The target is a META domain-containing protein from Psychromonas.

Target sequence: MKFIKPILLIFSALSLGACSADMIQNSKIENKAVELSQIQQQWILVSVDKQLIPANIRSKLTISAGAKATGTLGCNHFFGAIKLQNNKFKIDKIASTRKMCTGQGNEIEMIVSTVLGNWSELLVNTDKLTLIGQIHRLEYKITP

Starting binder: MARLYYRKENGEYRFLFESYNGGELYAIDFTADSAEEALEIARELLKVMGLDEKTQEEIYKDFKKELRKKGLIKDNNQ

The predicted pose of the binder on its target:
């Protein structure tokens, strides 16, 4: 009497999870090449040039699949396309609303727009994303 | 009330579009390779502004109407 169980061999041979897990575990989020998937979440700006921003300013950066960026600069909404190369980050073709912000919002708006719209060095770890532009530095944290 | 300003340089459009709706000014600024892409970008930006669907559609219709007035898009039959 013979039993035929062909299903076992096919599924066992196609188990590719180990390679994917090794690549994920070997990806460091410090100075190694950062993949877009590692930063796909909602980020909120906490500091400019290592100084905390005013609590009433909510500057957000949402990074999505398809290399999409959305959020708020200082008080204006934006949408754009992400370029990420060798830990250099830029948002191309930023489309935004255009209203005057209040208080320090206009200054934050200008700085954020400049850093996002030009090449910056990207540093990221589990819960912090830092963009180092030519003049200014932005630090983001994960939005809860 | 709506206004559209545009310029075309090096094969790209730069748009500034303003719309008053419900006592609020909505202004958007962006580049696009065509008026068709501009409509897509405007639609995407309106989605992220926290507006209700009626307001989004009204502003979008204003933008489309202004593009038509500038000769950048044609009638639905064209």
């Amino acid at each position: 009497m013979k039993f035929i169980k062909p299903i076992l061999l096919i599924f066992s041979a196609l188990s590719l999870g180990a390679c994917s897990a090794d690549m994920i575990q070997n990806s460091k989020i410090e100075n190694k090449a950062v993949e877009l998937s590692q930063i796909q979440q909602q980020w909120i700006l906490v500091s400019v040039d290592k100084q905390l921003i005013p609590a009433n300013i909510r500057s957000k950066l949402t990074i999505s699949a398809g290399a999409k960026a959305t959020g708020t600069l200082g008080c204006n909404h934006f949408f754009g396309a992400i370029k990420l190369q060798n830990n250099k980050f830029k948002i191309d073709k930023i489309a935004s609303t255009r209203k005057m912000c209040t208080g320090q919002g206009n200054e934050i708006e200008m700085i954020v727009s400049t850093v996002l719209g030009n090449w910056s060095e990207l540093l990221v770890n589990t819960d912090k994303l830092t963009l180092i532009g030519q003049i200014h530095r932005l630090e983001y944290k994960i939005t809860p | 009330m709506a206004r559209l300003y545009y310029r075309k340089e090096n094969g790209e459009y730069r748009f500034l579009f303003e719309s008053y709706n419900g006592g609020e000014l909505y202004a958007i600024d962006f580049t696009a390779d065509s008026a068709e892409e501009a409509l897509e970008i405007a639609r995407e930006l309106l989605k992220v502004m926290g507006l209700d669907e009626k307001t989004q559609e009204e502003i979008y219709k204003d933008f489309k109407k202004e593009l038509r007035k500038k000769g950048l898009i044609k009638d639905n039959n064209q």

Every structure and effect described here comes from a computer prediction, and none has been confirmed by experiment.

Problem: Binder strand residues E12 and A27 make a salt bridge with the target's K93 and a backbone hydrogen bond with its R98, respectively. Suppose we introduce E12Q/A27V. What happens to binding?

Solution: It is predicted to improve greatly, making this the parent for the next round. Q12 only grazes K93, while V27 keeps the hydrogen bond and adds packing against R98. The binder's E37 also reaches target K93, and its E44 pairs with target K68. Valine suits strands and may help, but the mutations share the credit.

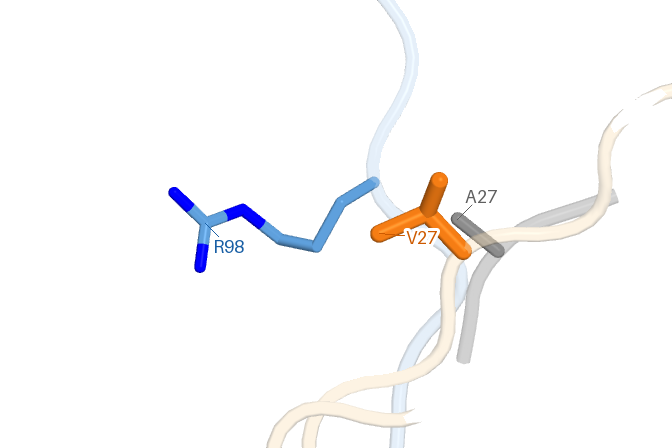
A27V beside target R98, with the old side chain gray, the new one orange and the target blue. These views use one predicted model apiece and draw its polar contacts as dashes; the text counts only contacts that most of the models share.

Problem: On the binder's first helix, L45 packs against target H77, F78, F79, A95 and S96, while V48 touches target T70 and hydrogen-bonds to H77 through its backbone. Would L45K/V48L bind less well than the parent?

Solution: Yes, far less well in the model, which finds no reliable pose. Burying lysine's charge in a largely nonpolar patch is a plausible cause, though V48L may contribute.

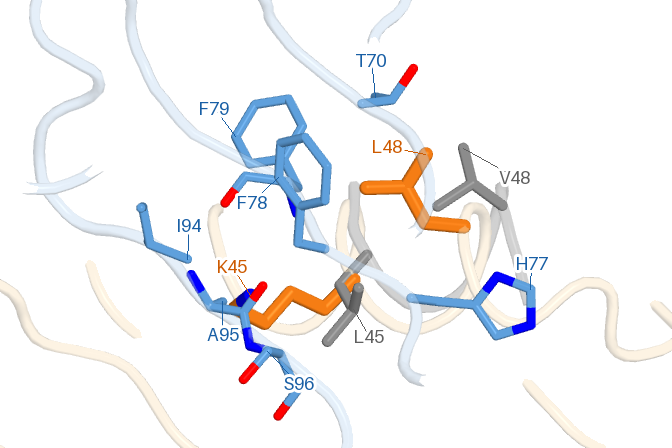
L45K/V48L laid onto the parent's pose, near target T70, H77, F78, F79 and A95.

Problem: The binder's helical E44 pairs with target K68 and rests on F79. True or false: E44W would outperform the parent.

Solution: False, predicted binding is much weaker. Tryptophan touches both residues but cannot form the salt bridge, and binder L45 loses contact with F79. Bulk seems a poor substitute for charge here.

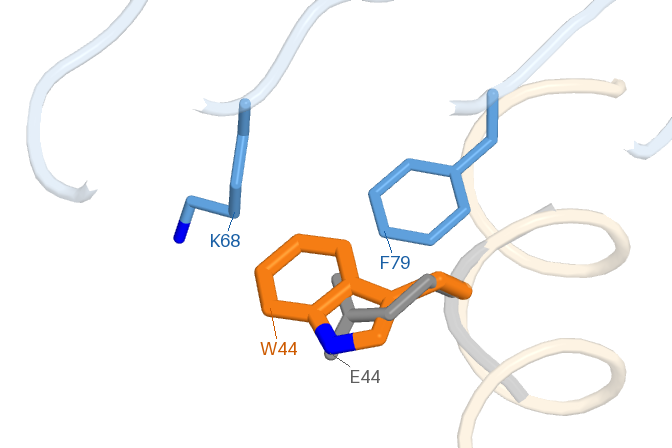
E44W with target K68 and F79.

Problem: Binder V27 holds target R98, L45 covers the patch around target F79, and V48 meets target T70 and H77. What would V27L/L45H/V48I do to binding?

Solution: It would probably weaken sharply, and no convincing pose emerges. Polar histidine may suit the patch poorly, but any of these mutations could be responsible.

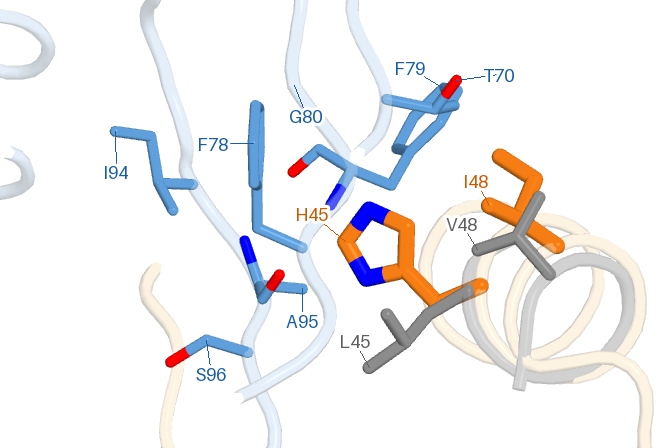
L45H/V48I laid onto the parent's pose, near target T70, F78, F79 and A95.

Problem: Binder Q12 grazes target K93, D29 has a backbone hydrogen bond to target S96 and a salt bridge to R98, and L45 sits in the F79 patch. Would Q12R/D29E/L45I bind less well than the parent?

Solution: No, it is predicted to bind better and becomes the parent. R12 forms a salt bridge with target D92 and packs against K93 despite their like charges. E29 preserves aspartate's contacts, and I45 keeps leucine's except S96. The new charge pair may explain the gain, though it is not tested alone.

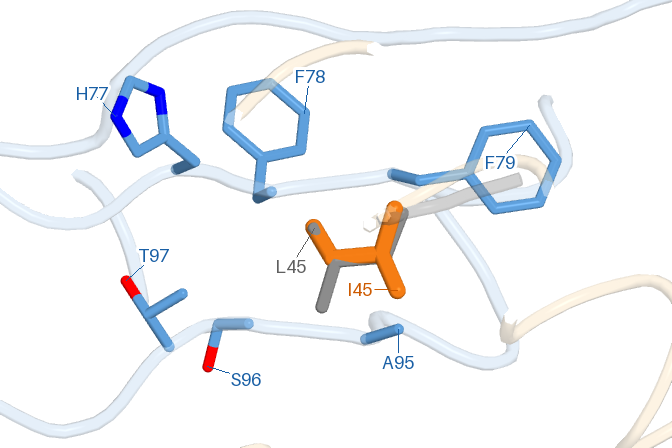
L45I among target H77, F78, F79, A95, S96 and T97.

Problem: Binder I45 touches target H77, F78, F79 and A95. True or false: I45V would beat the parent.

Solution: False, it falls far behind in predicted binding. Valine, just one carbon smaller, reaches only A95. The position apparently needs enough length to meet the aromatic residues.

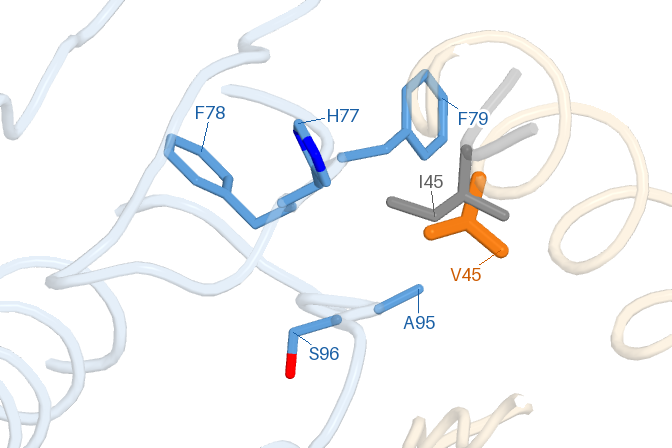
I45V with target H77, F78, F79, A95 and S96.

Problem: The binder's helical E37 and E44 form salt bridges with target K93 and K68, respectively. Suppose we make E37R/E44L. How does binding respond?

Solution: It is expected to drop steeply, with no dependable pose. Both acids disappear, and arginine probably brings a positive charge up against K93.

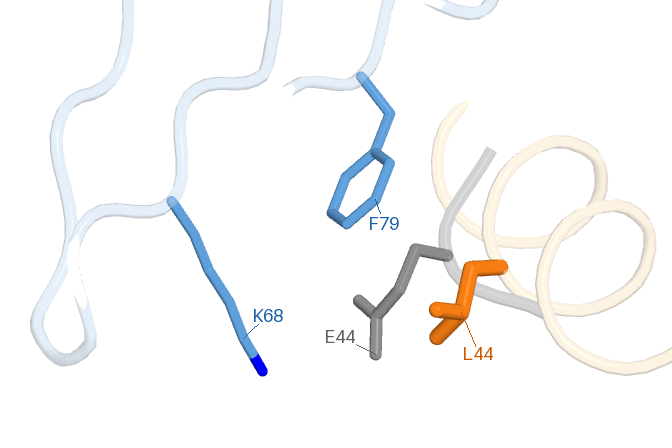
E44L with target K68 and F79.

Problem: Binder R12 pairs with target D92, V27 holds target R98, and I45 fills the F79 patch. Would R12E/V27P/I45F bind less well than the parent?

Solution: Yes, much less well, the model predicts. E12 has no stable partner, and P27 keeps the backbone bond but loses the packing. F45 touches more of the target, yet binder V48 loses T70 and H77, and binder M49 loses H77. The ring may push its neighbors away, although its effect is not isolated.

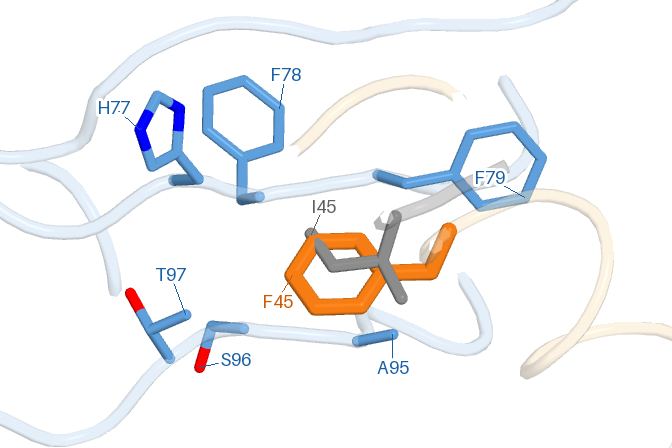
I45F among target H77, F78, F79, A95, S96 and T97.

Problem: Binder R12 contacts target D92 and K93, while its strand neighbor Y13 has no lasting target contact. True or false: R12E/Y13E would outperform the parent.

Solution: False, the prediction is far worse and the pose uncertain. Reversing the charge rules out the D92 salt bridge, but the starting binder docks with E12, so losing the tyrosine may matter too.

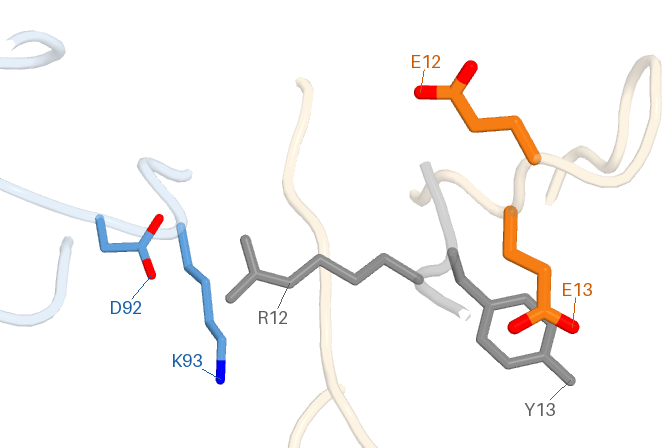
R12E/Y13E laid onto the parent's pose, beside target D92 and K93.

Problem: Binder I45 and V48 together cover target T70, H77, F78, F79 and A95. What happens to binding with I45G/V48Q?

Solution: It likely weakens a great deal. The pose shifts: G45 barely reaches F79, Q48 leans on it, and binder R12 leaves target D92 and K93. Glycine fills no space and destabilizes helices, which may loosen the anchor.

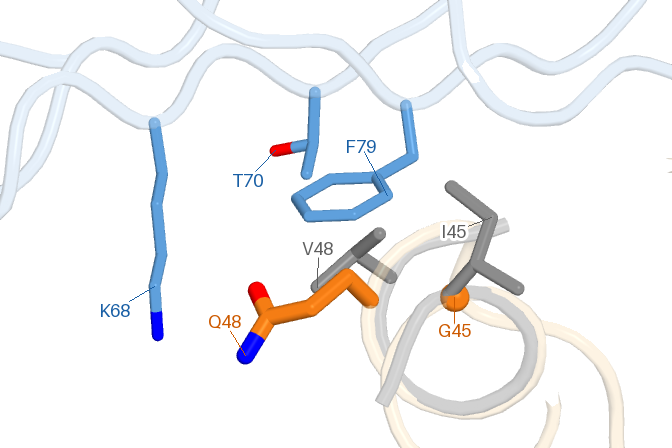
I45G/V48Q near target K68, T70 and F79, with the old binder laid onto the new pose.

Problem: Binder R12, E29 and the loop residue D33 form salt bridges with target D92, R98 and K93, respectively. Would R12E/E29R/D33F bind less well than the parent?

Solution: Yes, predicted binding is far poorer. The binder docks differently, with E12 at target K88, R29 at target K28, E30 and N31, and F33 at target G133 and Q134. Losing these charge pairs together probably undoes the match to the original site.

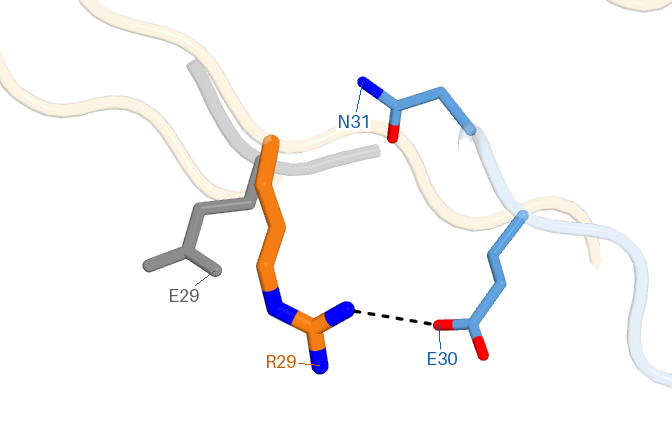
E29R near target E30 and N31, with the old binder laid onto the new pose.

Problem: Binder E29 hydrogen-bonds to the backbone of target S96, and both packs and pairs with R98. True or false: E29L would outperform the parent.

Solution: True, it is predicted to bind better and is carried forward. Leucine gives up the salt bridge but keeps the rest, while binder T31 gains packing on target K93 and a backbone bond to I94. Nonpolar contact with arginine's long stem seems sufficient, and the strand may settle better.

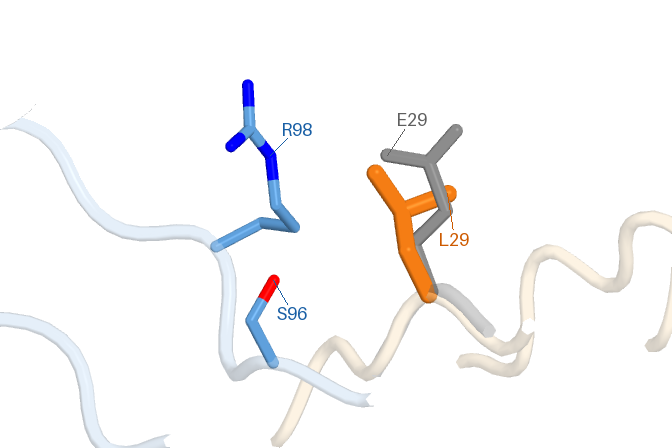
E29L with target S96 and R98.

Problem: Binder E37 packs against target K93 and pairs with its charge. Suppose we introduce E37L. What becomes of binding?

Solution: It would probably weaken severely, as the model no longer settles on a pose. Unlike position 29, this one appears to need its acid.

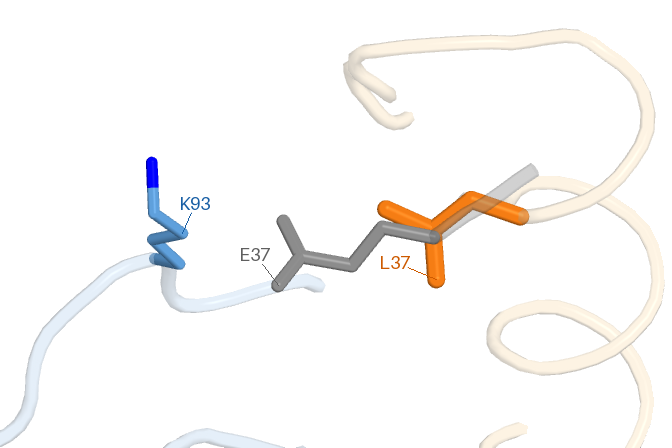
E37L with target K93.

Problem: In the binder's loops, G11 makes no consistent target contact and M49 rests on target H77 and T97. Would G11S/M49F bind less well than the parent?

Solution: Yes, far less well by prediction, with no trustworthy pose. A rigid ring may not fit where methionine bends, or serine may strain the loop.

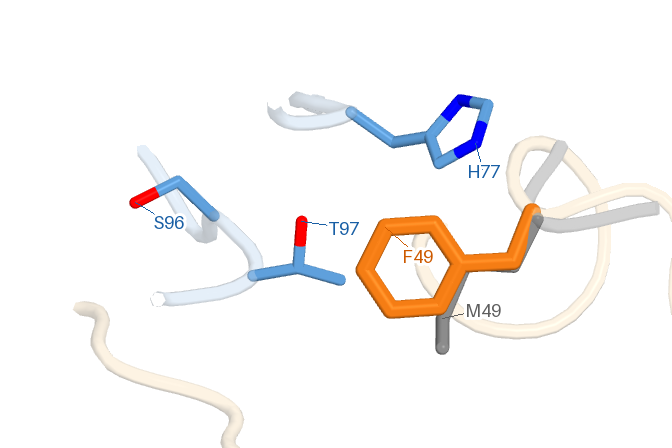
M49F laid onto the parent's pose, near target H77, S96 and T97.

Problem: Binder L29 meets target S96 and R98, A32 has no persistent target contact, and E37 pairs with target K93. True or false: L29Q/A32W/E37L would beat the parent.

Solution: False, modelled binding is much worse and the pose unresolved. E37L does this alone, so we learn little about the other mutations.

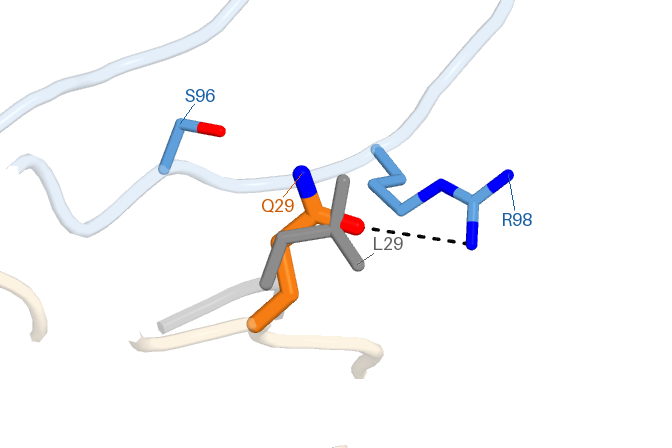
L29Q with target S96 and R98.

Problem: On the binder's third strand, F30 packs against target A95, while T31 touches target K93 and hydrogen-bonds to the I94 backbone. What would F30L/T31V do to binding?

Solution: It would likely improve, and both mutations are kept. L30 and V31 retain the packing, but the I94 bond is lost, so the contacts do not explain the gain.

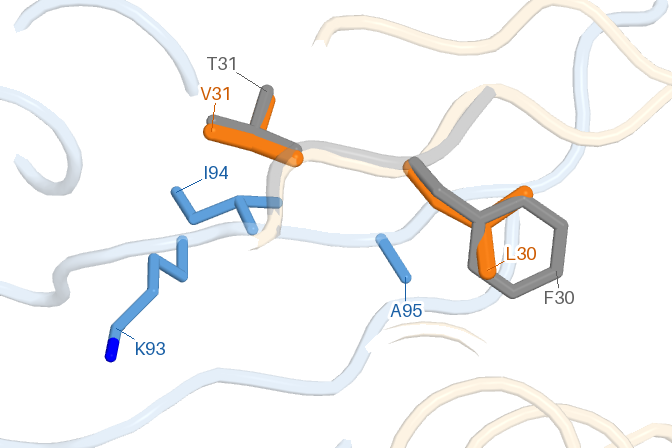
F30L/T31V with target K93, I94 and A95.

This last variant is the best overall, with a confidently modelled interface and far better predicted binding than the start. It carries E12R/A27V/D29L/F30L/T31V/L45I.

Final binder: MARLYYRKENGRYRFLFESYNGGELYVILLVADSAEEALEIAREILKVMGLDEKTQEEIYKDFKKELRKKGLIKDNNQ

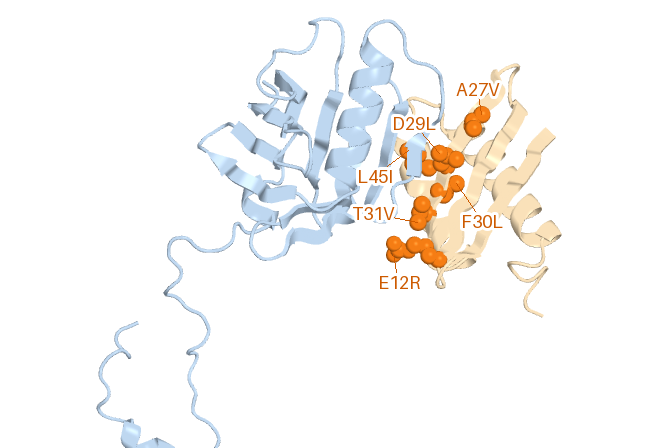
The final complex, with the target pale blue, the binder pale orange and side chains that differ from the start as orange spheres.

For this target, the predictions favor a binder strand that hydrogen-bonds to the backbone of S96 and R98, with aliphatic side chains at binder positions 27, 29, 30 and 31 packing against target R98, A95 and K93. They also favor a helix over the target's H77 to F79 patch, with isoleucine or leucine at binder position 45, supported by I41, V48 and M49.

Around this core, the preferred binder has E37 and D33 facing target K93, E44 facing K68, and R12 facing D92. The clearest things to avoid are shortening position 45 and trading E37 or E44 for a hydrophobic residue. Charged or aromatic residues at 45 and reversed charges also fare badly in the predictions, though only in combination with other mutations.